# Designing a minibinder against HemP

The target is HemP, a hemin uptake protein from Pseudomonadota. Its site combines a short helix, several strands and adjoining loops, offering hydrophobic side chains and exposed backbone.

Target sequence, possibly one domain: MPAHLPHPPPGRPDDATPAATSPAAPGPTPPRRLHSEQLFDGRPEVEITHGDAVYRLRRTALGKLILTK

Starting binder, 78 residues: SLSRSEIIQQVLGALPALIDAAEDKVLKKKKKNGDDDDDDDTISDDFNDFITKGIEAMLSAVESGLSPAAGIQAVINS

Modelled complex:
Amino acid sequence: MPAHLPHPPPGRPDDATPAATSPAAPGPTPPRRLHSEQLFDGRPEVEITHGDAVYRLRRTALGKLILTK
Amino acid sequence: SLSRSEIIQQVLGALPALIDAAEDKVLKKKKKNGDDDDDDDTISDDFNDFITKGIEAMLSAVESGLSPAAGIQAVINS
Repeated sequence: MPAHLPHPPPGRPDDATPAATSPAAPGPTPPRRLHSEQLFDGRPEVEITHGDAVYRLRRTALGKLILTK
Repeated sequence: SLSRSEIIQQVLGALPALIDAAEDKVLKKKKKNGDDDDDDDTISDDFNDFITKGIEAMLSAVESGLSPAAGIQAVINS
């Protein structure tokens, strides 16, 4: 019998998930198409590690994407 | 069919490759044309525009069953 974790691996979706129960704001447009804002999943920034650099991607109030180091 | 999460994860995983492409195209262009900006401390509007277009292209490509790399190539070609 393969000994295996009955619990899923650490990092279950409910562990560090955006368990924010309330959406940030009312009135999201219905997603007919995927939009880049969905990469953020309600977060203000996404960090991108590449080699020895870390970039931060954020979205402005106008919906523009801004990449910073 | 592809789930939203899977599409998003593929695009997120390809972001380093998009950054590489942006650096190659945008920095090469600035070197060639004499730079107005100090070359050192800014992520230029052109760079961010490339990143924005690239993310949108990758989302569209993966939604259509292609790889994120196809989206990156499309922005390079534009």

All structures, and every gain, loss or tie described here, are computed estimates rather than measurements. Each mutant is made from the baseline, the best design so far, and compared with it. Changed residues always belong to the binder, and the partners they touch to the target.

## Mutant 1

The changes are leucine 15 to lysine, asparagine 48 to valine and isoleucine 55 to glutamate. Leu15 touches target Ile48, Asn48 hydrogen-bonds to the Leu67 backbone, and Ile55 meets Leu39 and Leu65.

The combination is computed to be unfavorable, with no reliable binding pose. Placing charges against hydrophobic partners is a likely cause.

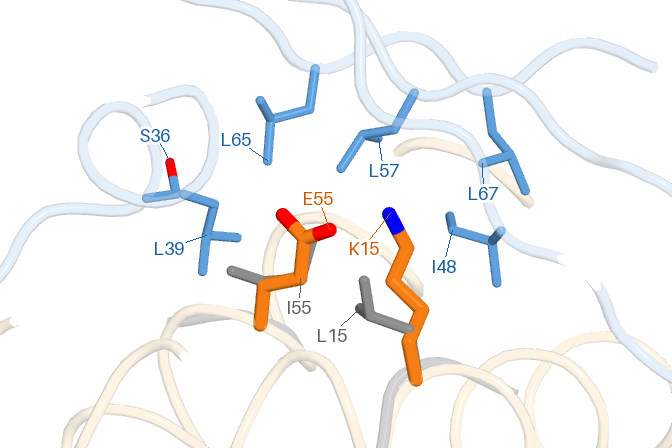
Isoleucine 55 to glutamate and leucine 15 to lysine on the baseline pose (old gray, new orange), near target Leu39, Ile48 and Leu65 (blue). Only one of the repeated predictions is pictured each time, with dashes for its possible hydrogen bonds; the text follows the consensus of the predictions, so the two can differ.

## Mutant 2

This mutant takes leucine 12 to glycine, proline 16 to glutamate, asparagine 48 to histidine and isoleucine 55 to phenylalanine. The originals contact target Leu39, Ile48, Leu65 and Leu67.

It is inferior by the score and cannot be placed with confidence. Glycine may leave a cavity while phenylalanine crowds its neighbors.

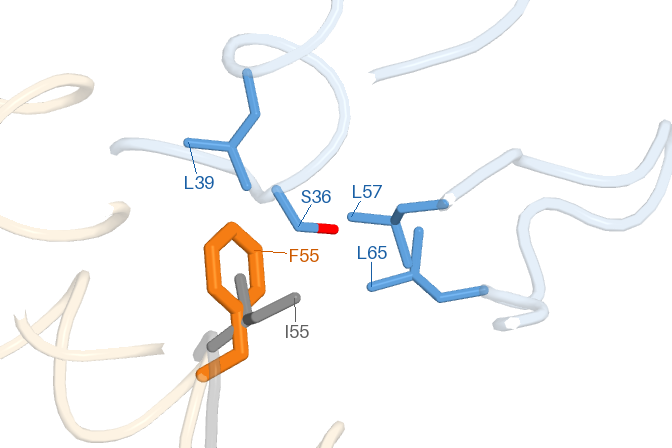
Isoleucine 55 to phenylalanine on the baseline pose, near target Leu39 and Leu65.

## Mutant 3

Proline 16 to serine, isoleucine 43 to leucine and phenylalanine 47 to tyrosine alter residues covering target Ile48, Leu67 and Thr68. Glutamate 63 to lysine alters one grazing Arg32, Arg33 and Leu34.

The computed effect is unfavorable, and the pose is uncertain. The arginines may repel the lysine.

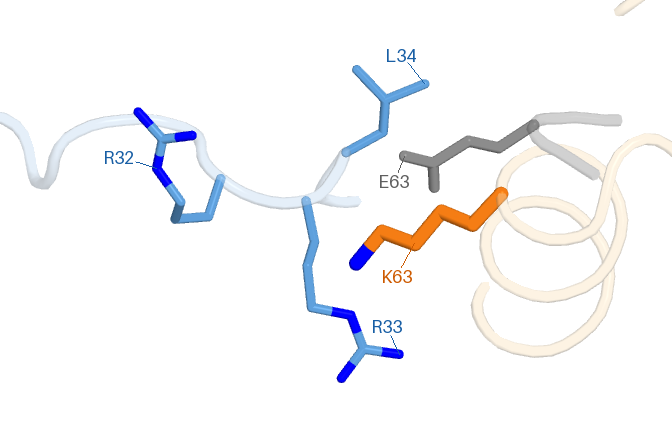
Glutamate 63 to lysine on the baseline pose, beside target Arg32, Arg33 and Leu34.

## Mutant 4

Isoleucine 19 to phenylalanine, isoleucine 43 to asparagine and isoleucine 55 to phenylalanine come together. These isoleucines cover target Leu39, Ile48, Tyr55, Leu65, Leu67 and Thr68.

By the score, the mutant is inferior. No dependable pose emerges, perhaps because rings fit poorly where branched side chains sat.

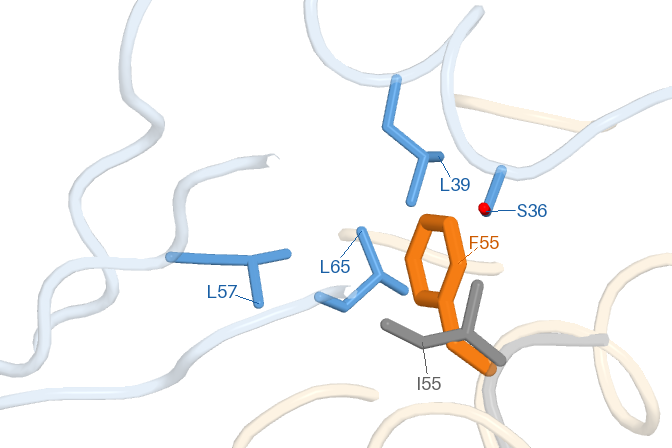
Isoleucine 55 to phenylalanine on the baseline pose, facing target Leu39, Leu57 and Leu65.

## Mutant 5

The changes are arginine 4 to aspartate, aspartate 37 to proline, asparagine 48 to glutamine and threonine 52 to glutamine. Arg4 touches target Leu34, loop residue Asp37 has no steady partner, and Asn48 and Thr52 in helix 2 meet Leu67 and Leu65.

The set is computed to be favorable and becomes the baseline. Asp4 keeps Leu34 and forms a salt bridge with Arg32, plausibly replacing repulsion with attraction. Gln48 retains the Leu67 backbone hydrogen bond and rests against Ile66 and Leu67, while Gln52 adds a bond to the Leu65 backbone. Glutamine's reach may suit this strand, though no change is isolated.

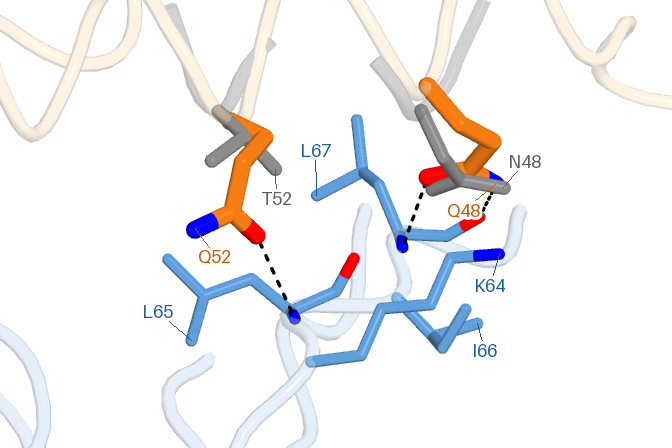
Asparagine 48 and threonine 52 to glutamine, along target Lys64 through Leu67.

## Mutant 6

Aspartate 36 to proline and isoleucine 43 to lysine, in the loop, accompany phenylalanine 50 to leucine in helix 2. Only Ile43 has steady partners: target Tyr55, Leu67 and Thr68.

The mutant is far superior by the score and is carried forward. None of the new residues holds a target contact. Binder Pro16 gains target His50 and binder Thr42 gains Tyr55, while binder Ile19 and Gln48 lose some packing. These contacts do not explain so large a gain.

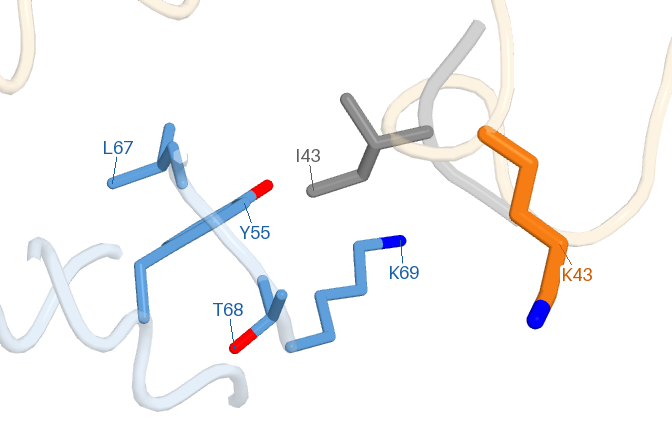
Isoleucine 43 to lysine, near target Tyr55, Leu67 and Thr68.

## Mutant 7

This mutant takes alanine 14 to serine, aspartate 35 to glutamate, glutamate 63 to alanine and alanine 69 to glutamate. Only Glu63 engages the target, at Arg33 and the Leu34 backbone.

The computed result is favorable, and all four changes enter the baseline. Ala63 only brushes Arg32 and Leu34, and binder Ile55 loses Leu39, so the contacts leave the improvement unexplained.

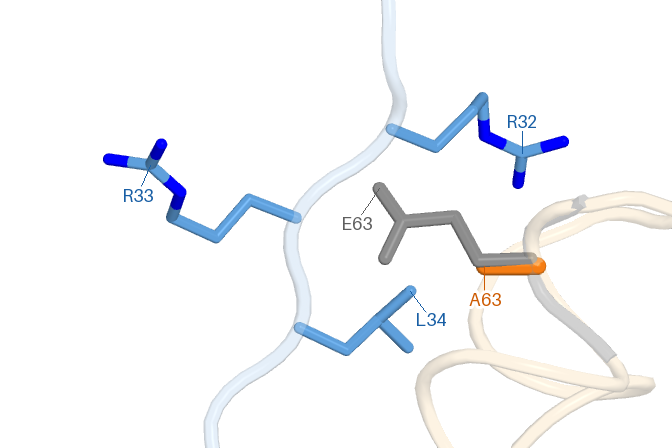
Glutamate 63 to alanine, beside target Arg32, Arg33 and Leu34.

## Mutant 8

The changes are leucine 15 to tyrosine, isoleucine 19 to valine, threonine 42 to glutamate and leucine 59 to histidine. Leu15 touches target Ile48, Ile19 and Thr42 share Tyr55 and Leu67, and Leu59 meets Ser36.

This is computed to be strongly unfavorable, without a trustworthy pose. Reshaping several neighboring contacts probably spoils the hydrophobic fit.

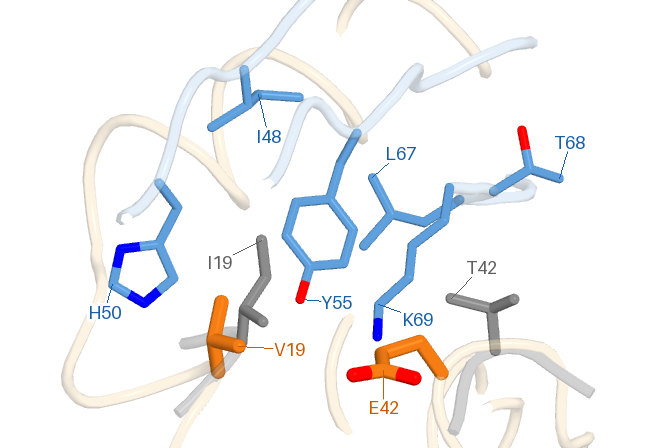
Isoleucine 19 to valine and threonine 42 to glutamate on the baseline pose, near target Tyr55 and Leu67.

## Mutant 9

Glycine 13 to alanine, leucine 66 to lysine and isoleucine 76 to valine affect residues without lasting target contacts.

The score is about level, so the baseline stays. Binder Thr42 loses target Thr68, but the new residues remain off the interface, which may explain the tolerance.

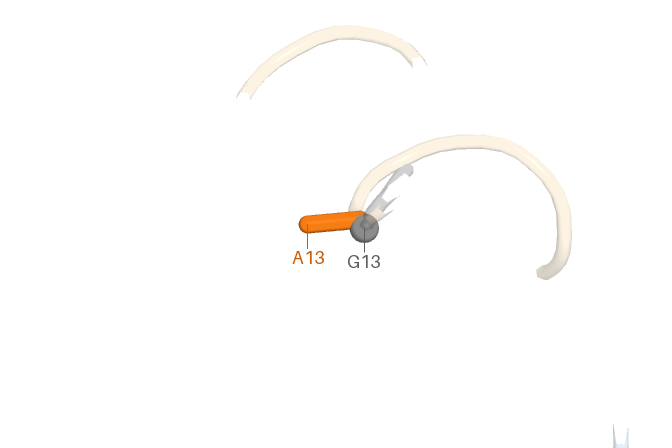
Glycine 13 to alanine, with no target residue close enough to draw.

## Mutant 10

Leucine 12 to lysine comes with lysine 32 to glutamate and aspartate 41 to proline. Only Leu12 has a steady partner, target Leu39.

The changes are computed to be neutral and are not kept. Lys12 still lies against Leu39 and also hydrogen-bonds to its backbone. Lysine's hydrocarbon stem apparently substitutes for leucine.

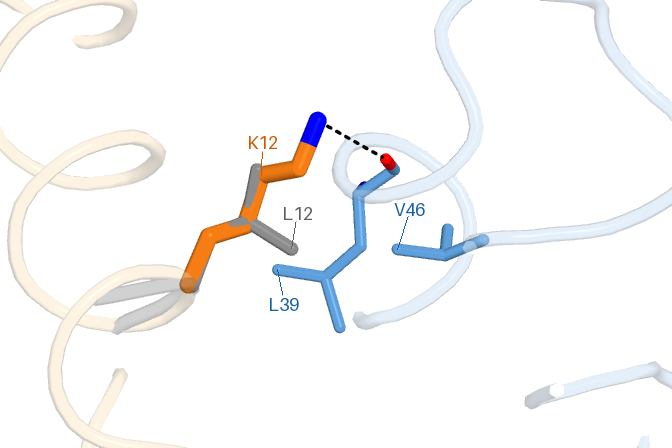
Leucine 12 to lysine, near target Leu39 and Val46.

## Mutant 11

This mutant takes leucine 12 to phenylalanine, leucine 15 to alanine, aspartate 39 to asparagine and isoleucine 55 to glutamine. The leucines touch target Leu39 and Ile48, Asp39 grazes Lys69, and Ile55 meets Leu57 and Leu65.

It is far inferior by the score, and its placement is unresolved. Small Ala15 and polar Gln55 probably leave hydrophobic surface poorly covered.

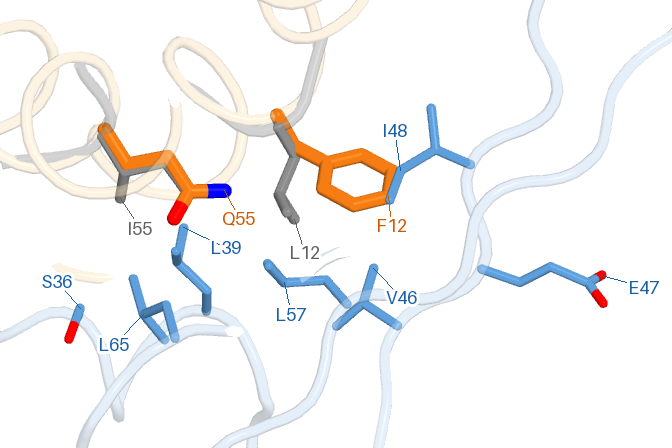
Isoleucine 55 to glutamine and leucine 12 to phenylalanine on the baseline pose, near target Leu39, Leu57 and Leu65.

## Mutant 12

The changes are leucine 2 to tyrosine, isoleucine 7 to tyrosine, isoleucine 8 to leucine and glutamine 48 to phenylalanine. Leu2 makes a backbone hydrogen bond with target Arg32, the isoleucines share Leu34, and Gln48 bonds to the Leu67 backbone.

The computed outcome is strongly unfavorable, with no reliable pose. Phenylalanine cannot supply glutamine's hydrogen bond, and Tyr7 may crowd target Leu34.

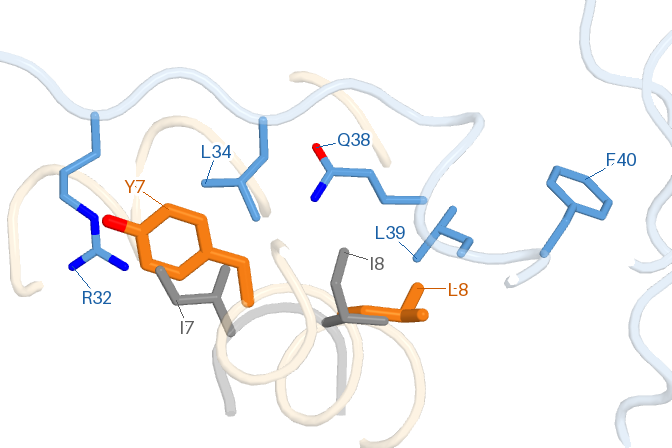
Isoleucine 8 to leucine and isoleucine 7 to tyrosine on the baseline pose, near target Leu34, Gln38 and Leu39.

## Mutant 13

Aspartate 4 to valine, glutamine 52 to aspartate and leucine 59 to tyrosine alter the partners of target Arg32, Leu65 and Ser36, respectively.

By the score, this mutant is inferior. Asp52 keeps the Leu65 backbone bond, Val4 meets Pro30, Pro31 and Gln38, and Tyr59 lies along Pro31 through Leu34. Losing the salt bridge, and the hold of binder Ile7 and Ile8 on Leu34, may outweigh these additions.

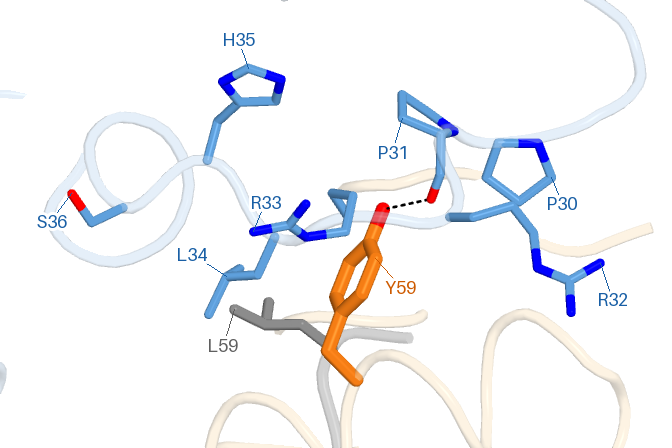
Leucine 59 to tyrosine, beside target Pro30 through Ser36.

## Mutant 14

This mutant takes leucine 2 to isoleucine, leucine 15 to asparagine, aspartate 39 to serine and glutamine 48 to histidine. Their respective target partners are Arg32, Ile48, Lys69 (faintly) and Leu67.

The set is computed to be highly unfavorable and yields no convincing pose. Asparagine likely suits target Ile48 poorly, and histidine may miss the backbone bond.

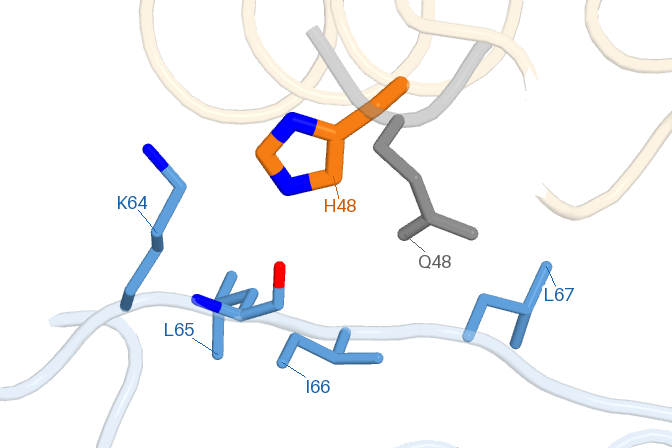
Glutamine 48 to histidine on the baseline pose, along target Lys64 through Leu67.

## Mutant 15

The changes are serine 1 to arginine, leucine 12 to phenylalanine, glutamine 48 to arginine and isoleucine 55 to leucine. Ser1 has no steady partner, while the others contact target Leu39, Leu57, Leu65 and Leu67.

The mutant scores as far inferior, and its pose is uncertain. Altered packing or a lost backbone bond could be responsible.

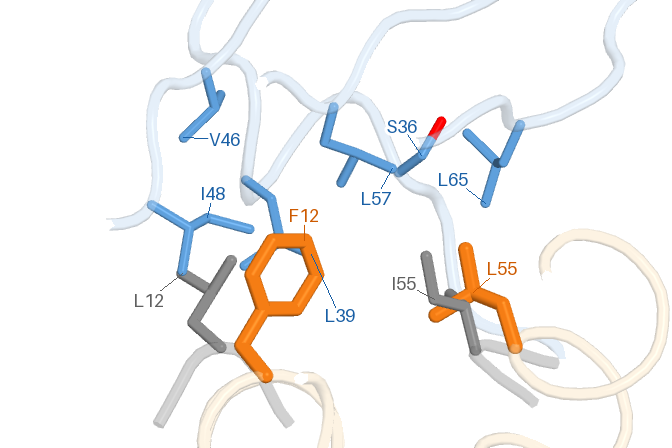
Isoleucine 55 to leucine and leucine 12 to phenylalanine, near target Leu39, Leu57 and Leu65.

## Mutant 16

Isoleucine 19 to tyrosine joins glutamine 48 to leucine, isoleucine 55 to leucine and leucine 59 to threonine. The originals span target Ser36, Tyr55, Leu57, Leu65 and Leu67.

The computed effect is strongly unfavorable. The binder shifts: Tyr19 reaches Thr68 and Lys69, but Leu48 lacks the backbone bond, Leu55 only skims Leu65, and binder Asp20 loses target His50. Those losses probably dominate.

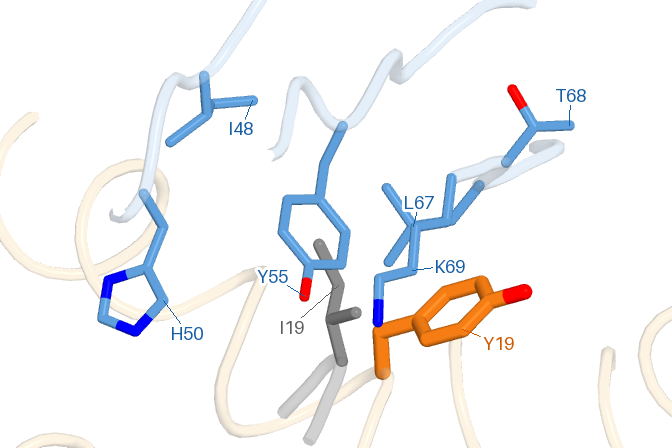
Isoleucine 19 to tyrosine, near target Tyr55, Leu67, Thr68 and Lys69.

## Mutant 17

This mutant takes serine 5 to alanine, leucine 12 to lysine, glutamate 23 to isoleucine and lysine 32 to glutamate. Leu12 touches target Leu39 and Glu23 hydrogen-bonds to Tyr55; the others lack steady partners.

It is roughly equivalent by the score and is not adopted. Lys12 again packs and bonds with Leu39, while Ile23 hardly reaches Tyr55, suggesting that the Glu23 bond is dispensable.

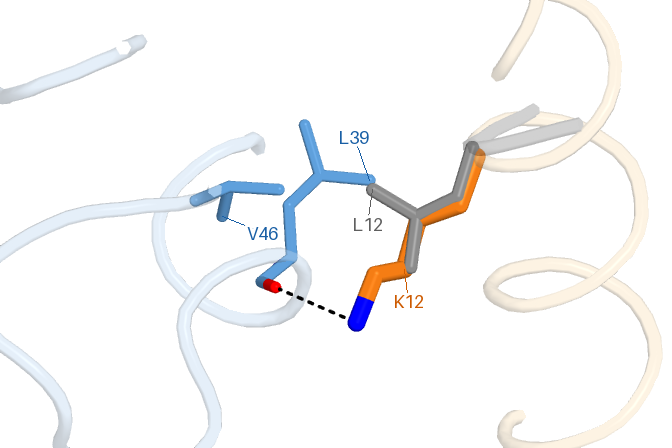
Leucine 12 to lysine, beside target Leu39 and Val46.

## Mutant 18

The changes are aspartate 39 to histidine, phenylalanine 47 to tryptophan and glutamine 52 to methionine. Asp39 grazes target Lys69, Phe47 covers Leu67, and Gln52 bonds to the Leu65 backbone.

The result is computed to be neutral, leaving the baseline in place. Trp47 spans Tyr55 and Leu67, and Met52 rests on Lys64 and Leu65. Added packing may offset the hydrogen bonds lost at binder positions 23 and 52.

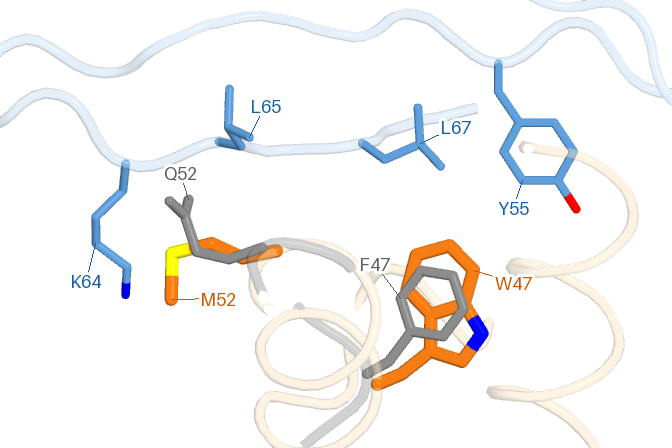
Glutamine 52 to methionine and phenylalanine 47 to tryptophan, near target Tyr55, Lys64, Leu65 and Leu67.

## The resulting design

Mutant 7, which also carries the changes of mutants 5 and 6, is the best overall. It is far superior to the start by the score, with a confidently predicted interface.

Final sequence: SLSDSEIIQQVLGSLPALIDAAEDKVLKKKKKNGEPPDDDDTKSDDFQDLIQKGIEAMLSAVASGLSPEAGIQAVINS

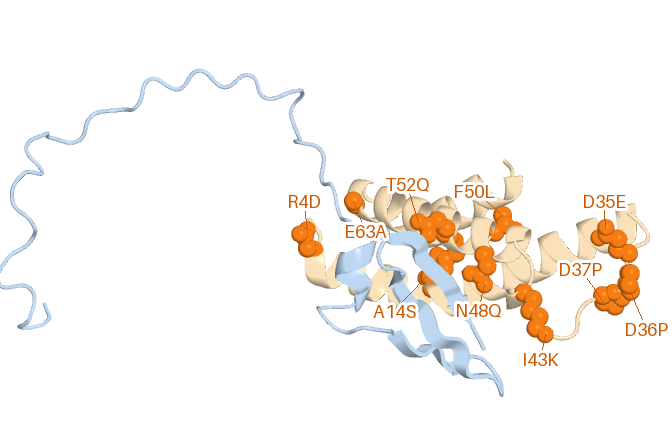
The final complex, with the target pale blue, the binder pale orange and side chains that differ from the start as orange spheres.

## What HemP wants from a binder

The predictions favor a largely aliphatic face. Binder Ile7, Ile8, Val11 and Leu12 cover the target's Leu34 and Leu39 patch, and Leu15 and Pro16 cover target Ile48. Binder Ile19, Thr42, Phe47 and Ile51 surround target Leu67, while Ile55 meets target Leu57 and Leu65.

Around that face, they favor aspartate at binder position 4, opposite target Arg32, and glutamines at 48 and 52, bonding to the target's strand backbone. These arrive as a group, and the largest gain comes from another group, binder Pro36, Lys43 and Leu50, which makes no steady target contact. Binder Lys12, Ile23, Trp47 and Met52 appear tolerated in the combinations tried.

The predictions argue against charged, polar or aromatic replacements for binder Leu15 and Ile55, and against giving up the amide at 48. Every mutant altering binder position 15, 19, 55 or 59 fares worse, even with leucine at 55. Other changes always accompany these, so individual blame is uncertain, but the pattern favors preserving both the shape and the hydrophobicity of those side chains.